# Redesigning a nanobody against a RelE/StbE toxin

The target was a RelE/StbE replicon stabilization toxin from Euryarchaeota, possibly a single domain of it: MNEVERKRCVDSLKKLGEDPFTPRSGVSIKKLKGEKRTMYRLRVGDIRFEYFVDGKTVYVVEAFRRGRGYR

The starting binder was this nanobody, numbered sequentially along its chain: QVQLQESGGGLVQAGGSLRLSCAASGNIDSFALRGWYRQAPGKEREFVAGIESGGSTDYADSVKGRFTISRDNAKNTVYLQMNSLKPEDTAVYYCAVLRLKSDSDSPFPFYWGQGTQVTVSS

Predicted starting complex, target first:
């Protein structure tokens, strides 16, 4: 991860900490269907963070770059 | 693992000051952001202030000019100096650490303290 990507990830994750549910400018959130619990994905350029929320805490379970799904 | 220990909360009169501290365990090089969020009863949690690994700071508009975040990396500690406190600053203040590795091997990028109560009386 280069410094520009790192900065973008930090900025987006910081905003996620305020409201992890609502898609908005600079915070690209998608609710994921079909899992045993409600999952979300934050997109930051090429990088994806998959997470769930339990109470006040965001639990990121995976972070990966686009293209991982073709394997 | 990151363990966070908050201190410095309490009761203060409007116009007063408090200094919050958050001591963290763990490798400081992995901390992309250290900072504070707050949540008042019946309200959404909001970002208050943060300091990035490179030293850049950021503040919520509601606290700019009144609050100052700083760090002491030798002690692995961040501070929030809160001046000119107002009743609307009353909230539970949470220390937060964001770890961000270069790829997908960091399963818990957020760590949160238990919170410390700040109460500002008029």
């Amino acid at each position: 991860m280069n410094e520009v990507e790192r900065k973008r990830c930090v900025d987006s994750l910081k905003k996620l900490g305020e409201d992890p549910f609502t898609p908005r400018s600079g915070v690209s959130i998608k609710k994921l269907k079909g899992e045993k619990r409600t999952m979300y994905r934050l997109r930051v350029g090429d990088i994806r963070f998959e997470y769930f929320v339990d109470g006040k805490t965001v639990y990121v379970v995976e972070a990966f770059r686009r293209g991982r799904g073709y394997r | 693992q990151v363990q966070l220990q908050e201190s410095g909360g309490g009761l203060v009169q409007a116009g007063g000051s408090l200094r919050l501290s958050c001591a963290a365990s763990g490798n400081i090089d992995s901390f992309a952001l250290r900072g504070w969020y707050r949540q008042a009863p019946g309200k959404e949690r909001e970002f208050v202030a943060g300091i990035e690994s490179g030293g850049s700071t950021d503040y919520a508009d509601s606290v700019k000019g009144r609050f100052t975040i700083s760090r002491d990396n030798a002690k692995n500690t961040v501070y929030l100096q809160m001046n000119s406190l107002k009743p609307e600053d009353t909230a539970v203040y949470y220390c937060a650490v964001l770890r961000l590795k270069s790829d997908s091997d960091s399963p818990f990028p957020f760590y949160w303290g238990q919170g410390t109560q700040v109460t500002v009386s008029s």

All structures and outcomes here were computed, and none was measured in an assay.

## Round 1: S102T

S102T, in the binder's CDR3, was predicted to leave binding about as it was. The serine had made a backbone hydrogen bond with target M1, whereas threonine simply rested against it, suggesting that the bond mattered little. The starting design remained the incumbent, the best so far.

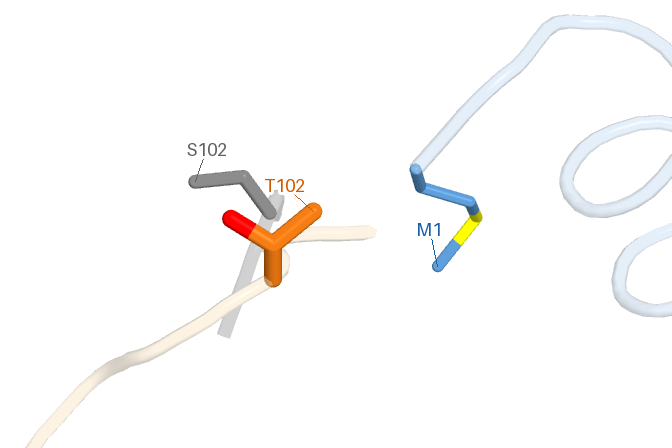
S102T near target M1, with the old binder laid onto the new pose; old side chains are gray, new ones orange and target residues blue. Only one of the repeated predictions is pictured each time, with dashes for its possible hydrogen bonds; a bond that most other predictions lack is treated as absent in the text.

## Round 2: L33W

Following L33W in CDR1, the target was predicted to be bound less well than by the incumbent. The leucine had lain against K14 on the target's helix. The variant could not be placed reliably, so the cause was unclear, and the change was dropped.

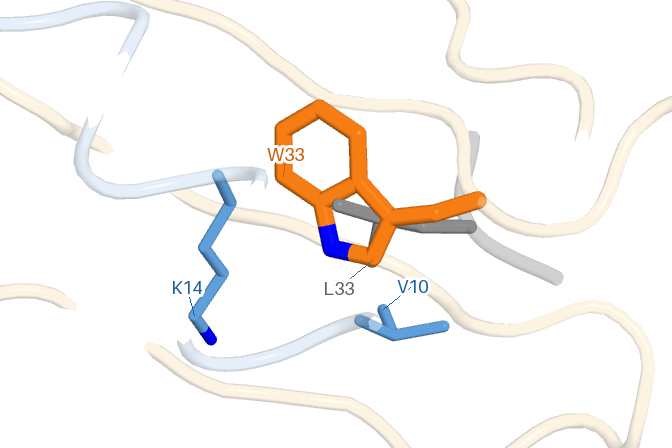
L33W with target V10 and K14.

## Round 3: D58V/S104T/F108W

The D58V/S104T/F108W substitutions reduced predicted affinity and were discarded. Binder D58, in CDR2, had formed a salt bridge with target K14. In CDR3, S104 had grazed target A63, and F108 had leaned on target Y59. Valine cannot form a salt bridge, a plausible cost, but the pose was uncertain and no change could be singled out.

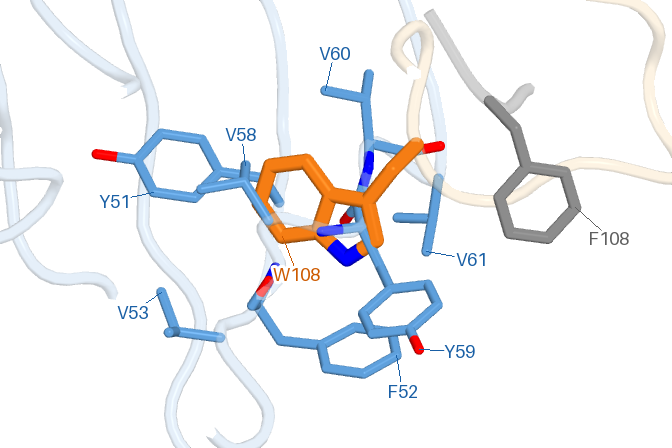
F108W laid onto the earlier design's pose, near target Y51–V53 and V58–V61.

## Round 4: P109V

The predicted effect of P109V in CDR3 was that binding got neither stronger nor weaker. The side chain's contact moved from target V60 to Y59, and binder F108 and F110 gained backbone hydrogen bonds with target V60 and V58. Valine suits an extended strand better than proline, which may explain this pairing. However, binder R45 lost its bond to target K56, and the incumbent stayed.

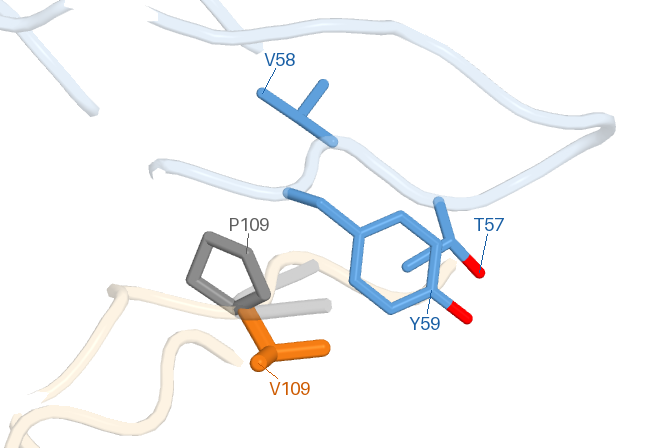
P109V beside target T57, V58 and Y59, with the old binder laid onto the new pose.

## Round 5: L33W/P107R/P109V

L33W/P107R/P109V in the binder was predicted to strengthen binding greatly, and this became the incumbent. W33 spanned target V10 and K14, where leucine had reached only K14. In CDR3, R107 only skimmed the target, as the proline had, V109 met target Y59, and F108 gained target M1 and C9.

Neither L33W nor P109V had helped alone, so the gain apparently needed P107R or the combination. Perhaps removing both prolines let CDR3 settle in a way that accommodated the tryptophan.

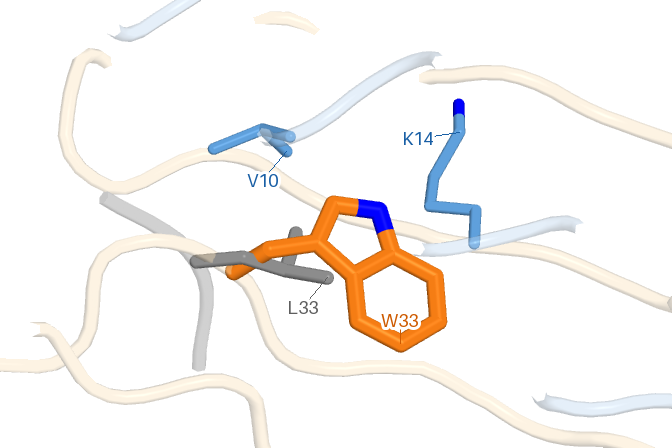
L33W with target V10 and K14.

## Round 6: S106P

Following S106P in CDR3, the target was predicted to be bound far less well. Serine had brushed target V60–A63, while proline sat against A63. Binder F108 lost target C9, and framework W112 lost target P20. The more rigid residue may have shifted this particular loop unfavorably, and it was not kept.

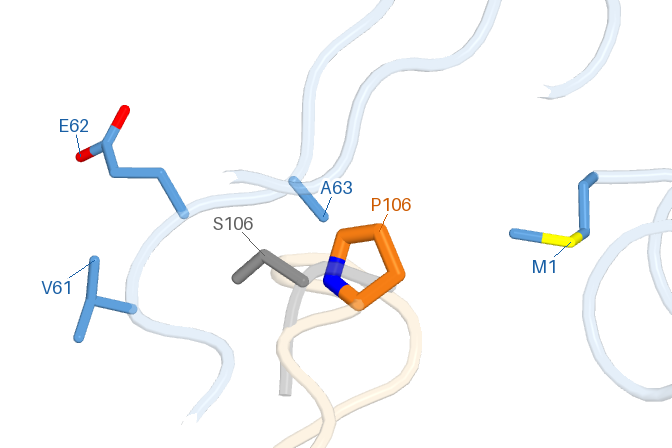
S106P near target M1, V61, E62 and A63.

## Round 7: E52L/L98M

The E52L/L98M substitutions sharply reduced predicted affinity and were rejected. In CDR2, leucine traded E52's salt bridge with target K7 for contact with target V10, also removing a like charge near target D11. In CDR3, M98 kept target V10 and L13 and added K14. The extra nonpolar contact may not have repaid the lost salt bridge, although the changes were not separated.

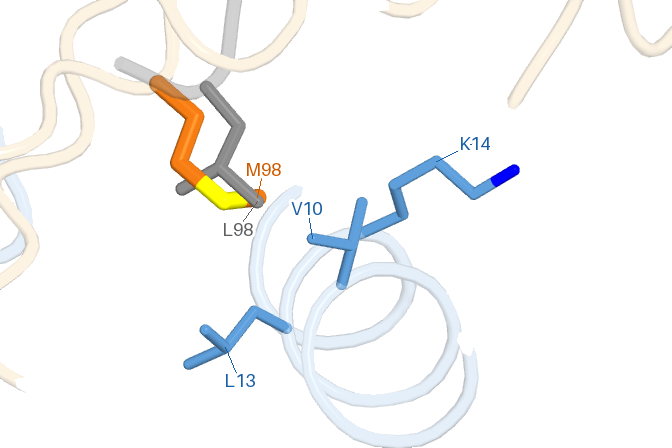
L98M with target V10, L13 and K14.

## Round 8: W33L

The predicted effect of W33L was much weaker binding, so tryptophan stayed. Leucine retained target K14 but lost V10, and binder W112 lost its hydrogen bond to target G17. This reversal isolated W33's value alongside R107 and V109. Its broad ring probably covered both the valine and the lysine's hydrocarbon stem, a span too wide for leucine.

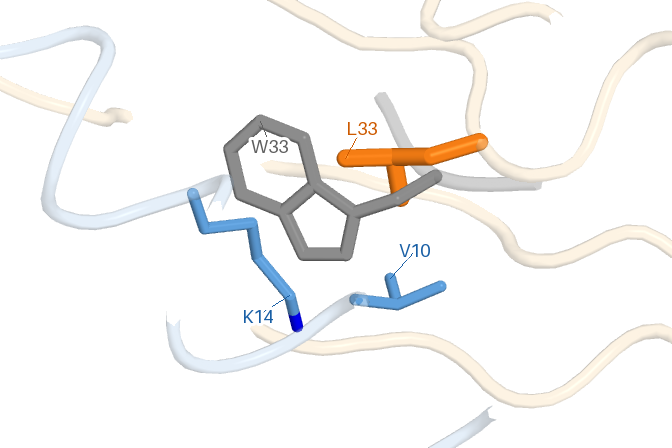
W33L with target V10 and K14.

## Round 9: W33L/R99T/S106I

W33L/R99T/S106I in the binder was predicted to weaken binding greatly and was set aside. L33 again missed target V10. In CDR3, position 99 had no lasting contact with either side chain, while I106 reached target M1, I47 and R65. Losing tryptophan could have sufficed to explain the decline, leaving the other changes unjudged.

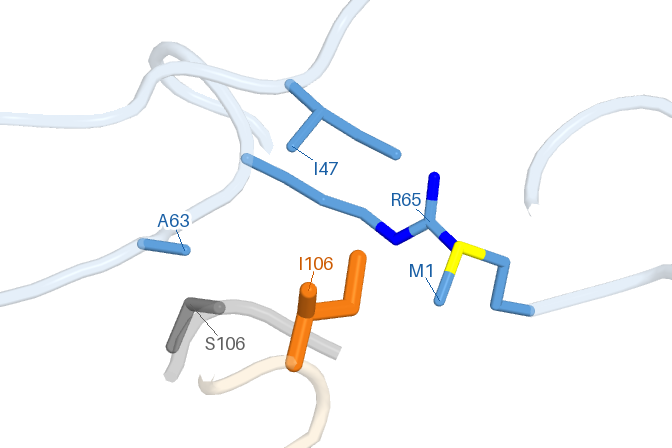
S106I near target M1, I47, A63 and R65, with the old binder laid onto the new pose.

## Round 10: D103G/D105S

Following D103G/D105S in CDR3, the target was predicted to be bound better, making this the incumbent. Position 103 had no persistent contact before or after, and S105 touched target M1 more lightly than the aspartate had. The contacts did not explain the gain. Less negative charge or a more flexible loop might have contributed.

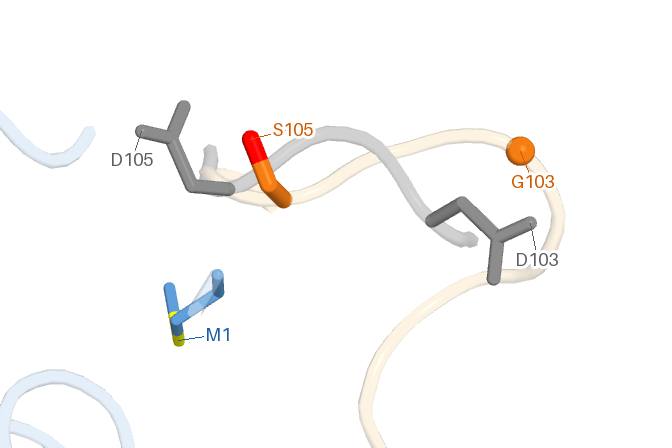
D103G and D105S near target M1.

## Round 11: R107Y

The R107Y substitution greatly reduced predicted affinity, so arginine was retained. In the incumbent, binder R107 lay against target V61. A rigid aromatic ring may have fitted less well than that flexible, charged chain, but the variant's pose was too uncertain to tell.

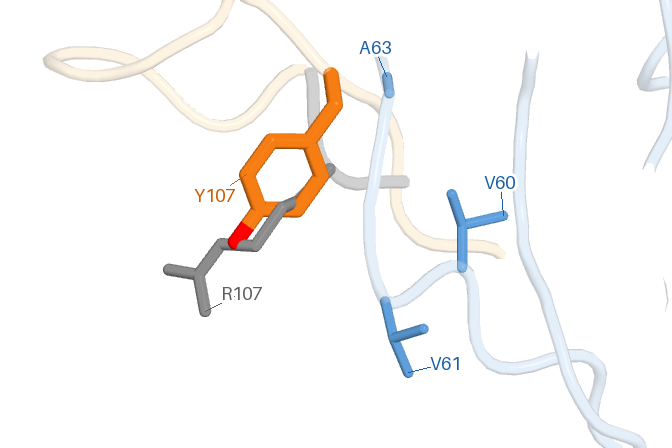
R107Y near target V60, V61 and A63.

## Round 12: V109F

The predicted effect of V109F was far weaker binding, and valine stayed. Binder V109 had rested on target Y59, in the stretch of CDR3 paired with the target's strand. Phenylalanine may have been too bulky there, though no dependable pose emerged to show it.

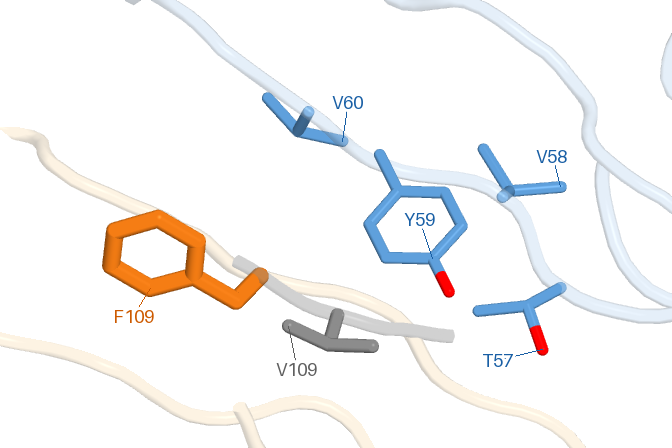
V109F near target T57–V60.

## Round 13: S106Y/R107Q/F108Y

S106Y/R107Q/F108Y in the binder was predicted to weaken binding severely and was dropped. Y106 lost the serine's backbone hydrogen bond with target A63, and Q107 lost target V61. Y108 kept the backbone bond to target V60 but not phenylalanine's snug fit among target M1, C9, L13 and V60. A hydroxyl may have suited that nonpolar patch poorly, though any of the changes could have contributed.

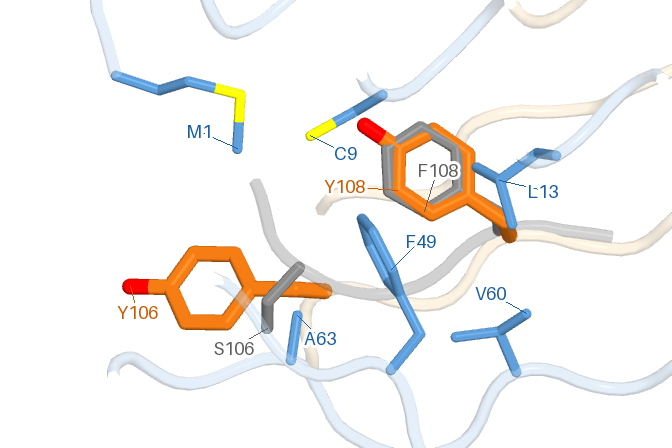
F108Y and S106Y near target M1, C9, L13, F49, V60 and A63.

## Round 14: W33I/S106G

Following W33I/S106G, the target was predicted to be bound far less well, and the incumbent stood. I33 only grazed target V10 and K14, and G106 lost the backbone bond to target A63. Binder E52 also switched its salt bridge from target K7 to R6. Isoleucine seemed too small to replace tryptophan, but glycine's share of the loss was unknown.

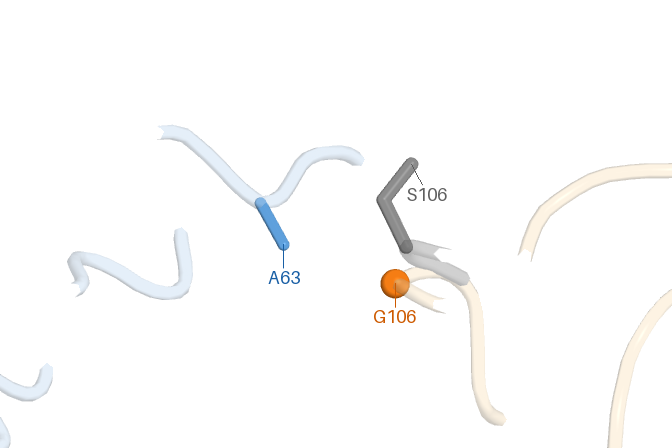
S106G near target A63.

## Round 15: S53D/Y111F

The S53D/Y111F substitutions markedly reduced predicted affinity and were not adopted. In CDR2, S53 had brushed target R6, yet aspartate made no lasting contact despite its complementary charge. In CDR3, F111 kept the tyrosine's contact with target T57. Binder S106, F108 and W112 each lost some contact, but these shifts did not clearly explain so large a decline.

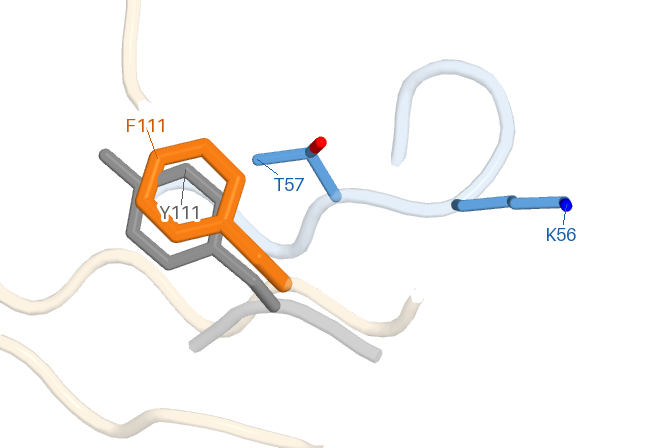
Y111F near target K56 and T57.

## Round 16: W33L/R107P

The predicted effect of W33L/R107P was much weaker binding, and neither change was kept. L33 lost target V10, while P107 moved from target V61 to M1 and A63. Binder F108 lost its backbone bond and side-chain contact with target V60. Proline may have disturbed the strand pairing, although W33L alone had already been costly.

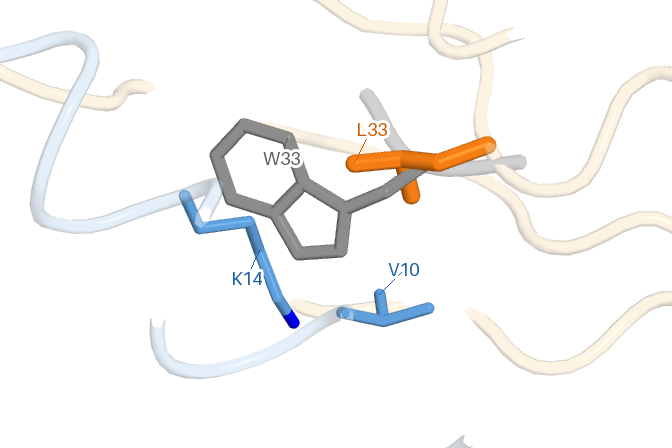
W33L with target V10 and K14.

## Round 17: S106P

S106P in the binder was predicted to leave binding roughly unchanged, so serine remained. Proline gave up the backbone bond to target A63 and met target Y59 instead, suggesting that the bond was dispensable. The same change had been very costly in round 6, before D103G/D105S. The altered loop apparently tolerated it better.

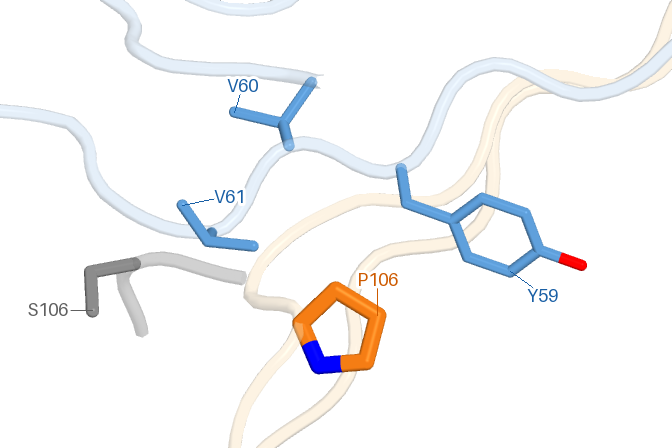
S106P near target Y59, V60 and V61, with the old binder laid onto the new pose.

## Round 18: L98F/S106A/F108Y

Following L98F/S106A/F108Y, the target was predicted to be bound far less well, and the variant was discarded. F98 kept target L13 but lost V10, and A106 moved from target A63 to Y59. Y108 held target V60 but again lost M1, C9 and L13. That repetition cast suspicion on tyrosine without isolating it.

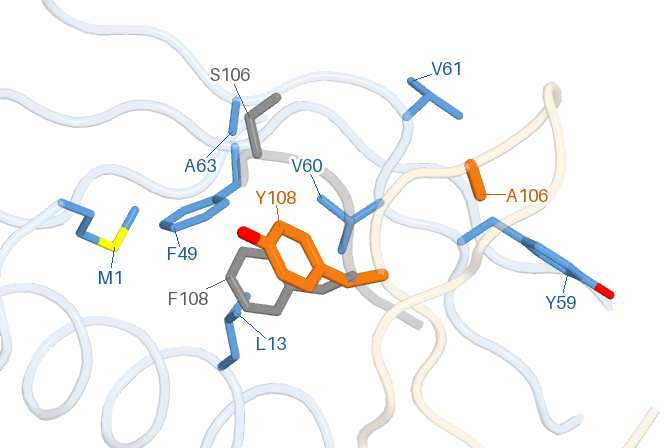
F108Y and S106A near target M1, L13, F49, Y59–V61 and A63.

## Round 19: R99T

The R99T substitution enhanced predicted affinity and was carried forward. Neither side chain made lasting contact with the target, but binder F110 gained contact with target V58. The benefit was probably indirect, perhaps because threonine favors an extended backbone at the base of CDR3. In round 9, losing W33 may have masked it.

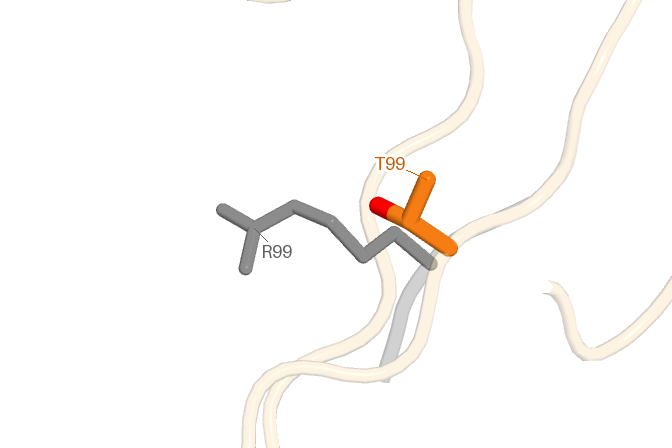
R99T, with no target residue close enough to be drawn.

## The final design

The best design carried L33W/R99T/D103G/D105S/P107R/P109V. It had a confidently modelled interface and was predicted to bind far better than the starting nanobody.

Its sequence was: QVQLQESGGGLVQAGGSLRLSCAASGNIDSFAWRGWYRQAPGKEREFVAGIESGGSTDYADSVKGRFTISRDNAKNTVYLQMNSLKPEDTAVYYCAVLTLKSGSSSRFVFYWGQGTQVTVSS

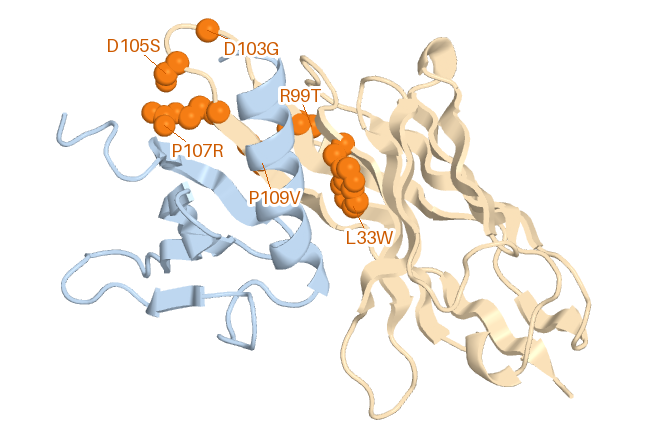
The final complex, with the target pale blue, the binder pale orange and side chains that differ from the start as orange spheres.

## What this target wants from a binder

On the target's helix, the predictions favored a broad aromatic side chain, binder W33, across V10 and K14, provided CDR3 had also been changed. Binder L98 covered target V10 and L13, while acidic E52 and D58 paired with target K7 and K14. Framework Y37, R45, F47 and W112, never varied, held the region around target G17 and E18.

Along the target's strand, they favored an extended CDR3, with backbone bonds from binder F108, F110 and W112 to target V60, V58 and K56. The preferred side chains were a flexible arginine at 107, a nonpolar phenylalanine at 108 against target M1, C9, L13 and V60, and a compact valine at 109 against target Y59. With little or no direct contact, threonine at 99 and the glycine and serine pair at 103 and 105 also helped.

The predictions argued against shrinking W33 or placing tyrosine at 107 or phenylalanine at 109. Less certainly, because other changes came with them, they disfavored replacing E52 or D58 with nonpolar residues and altering L98 or F108. Outcomes at binder positions 33 and 106 depended on the rest of CDR3, so changes there are best judged afresh whenever that loop is altered.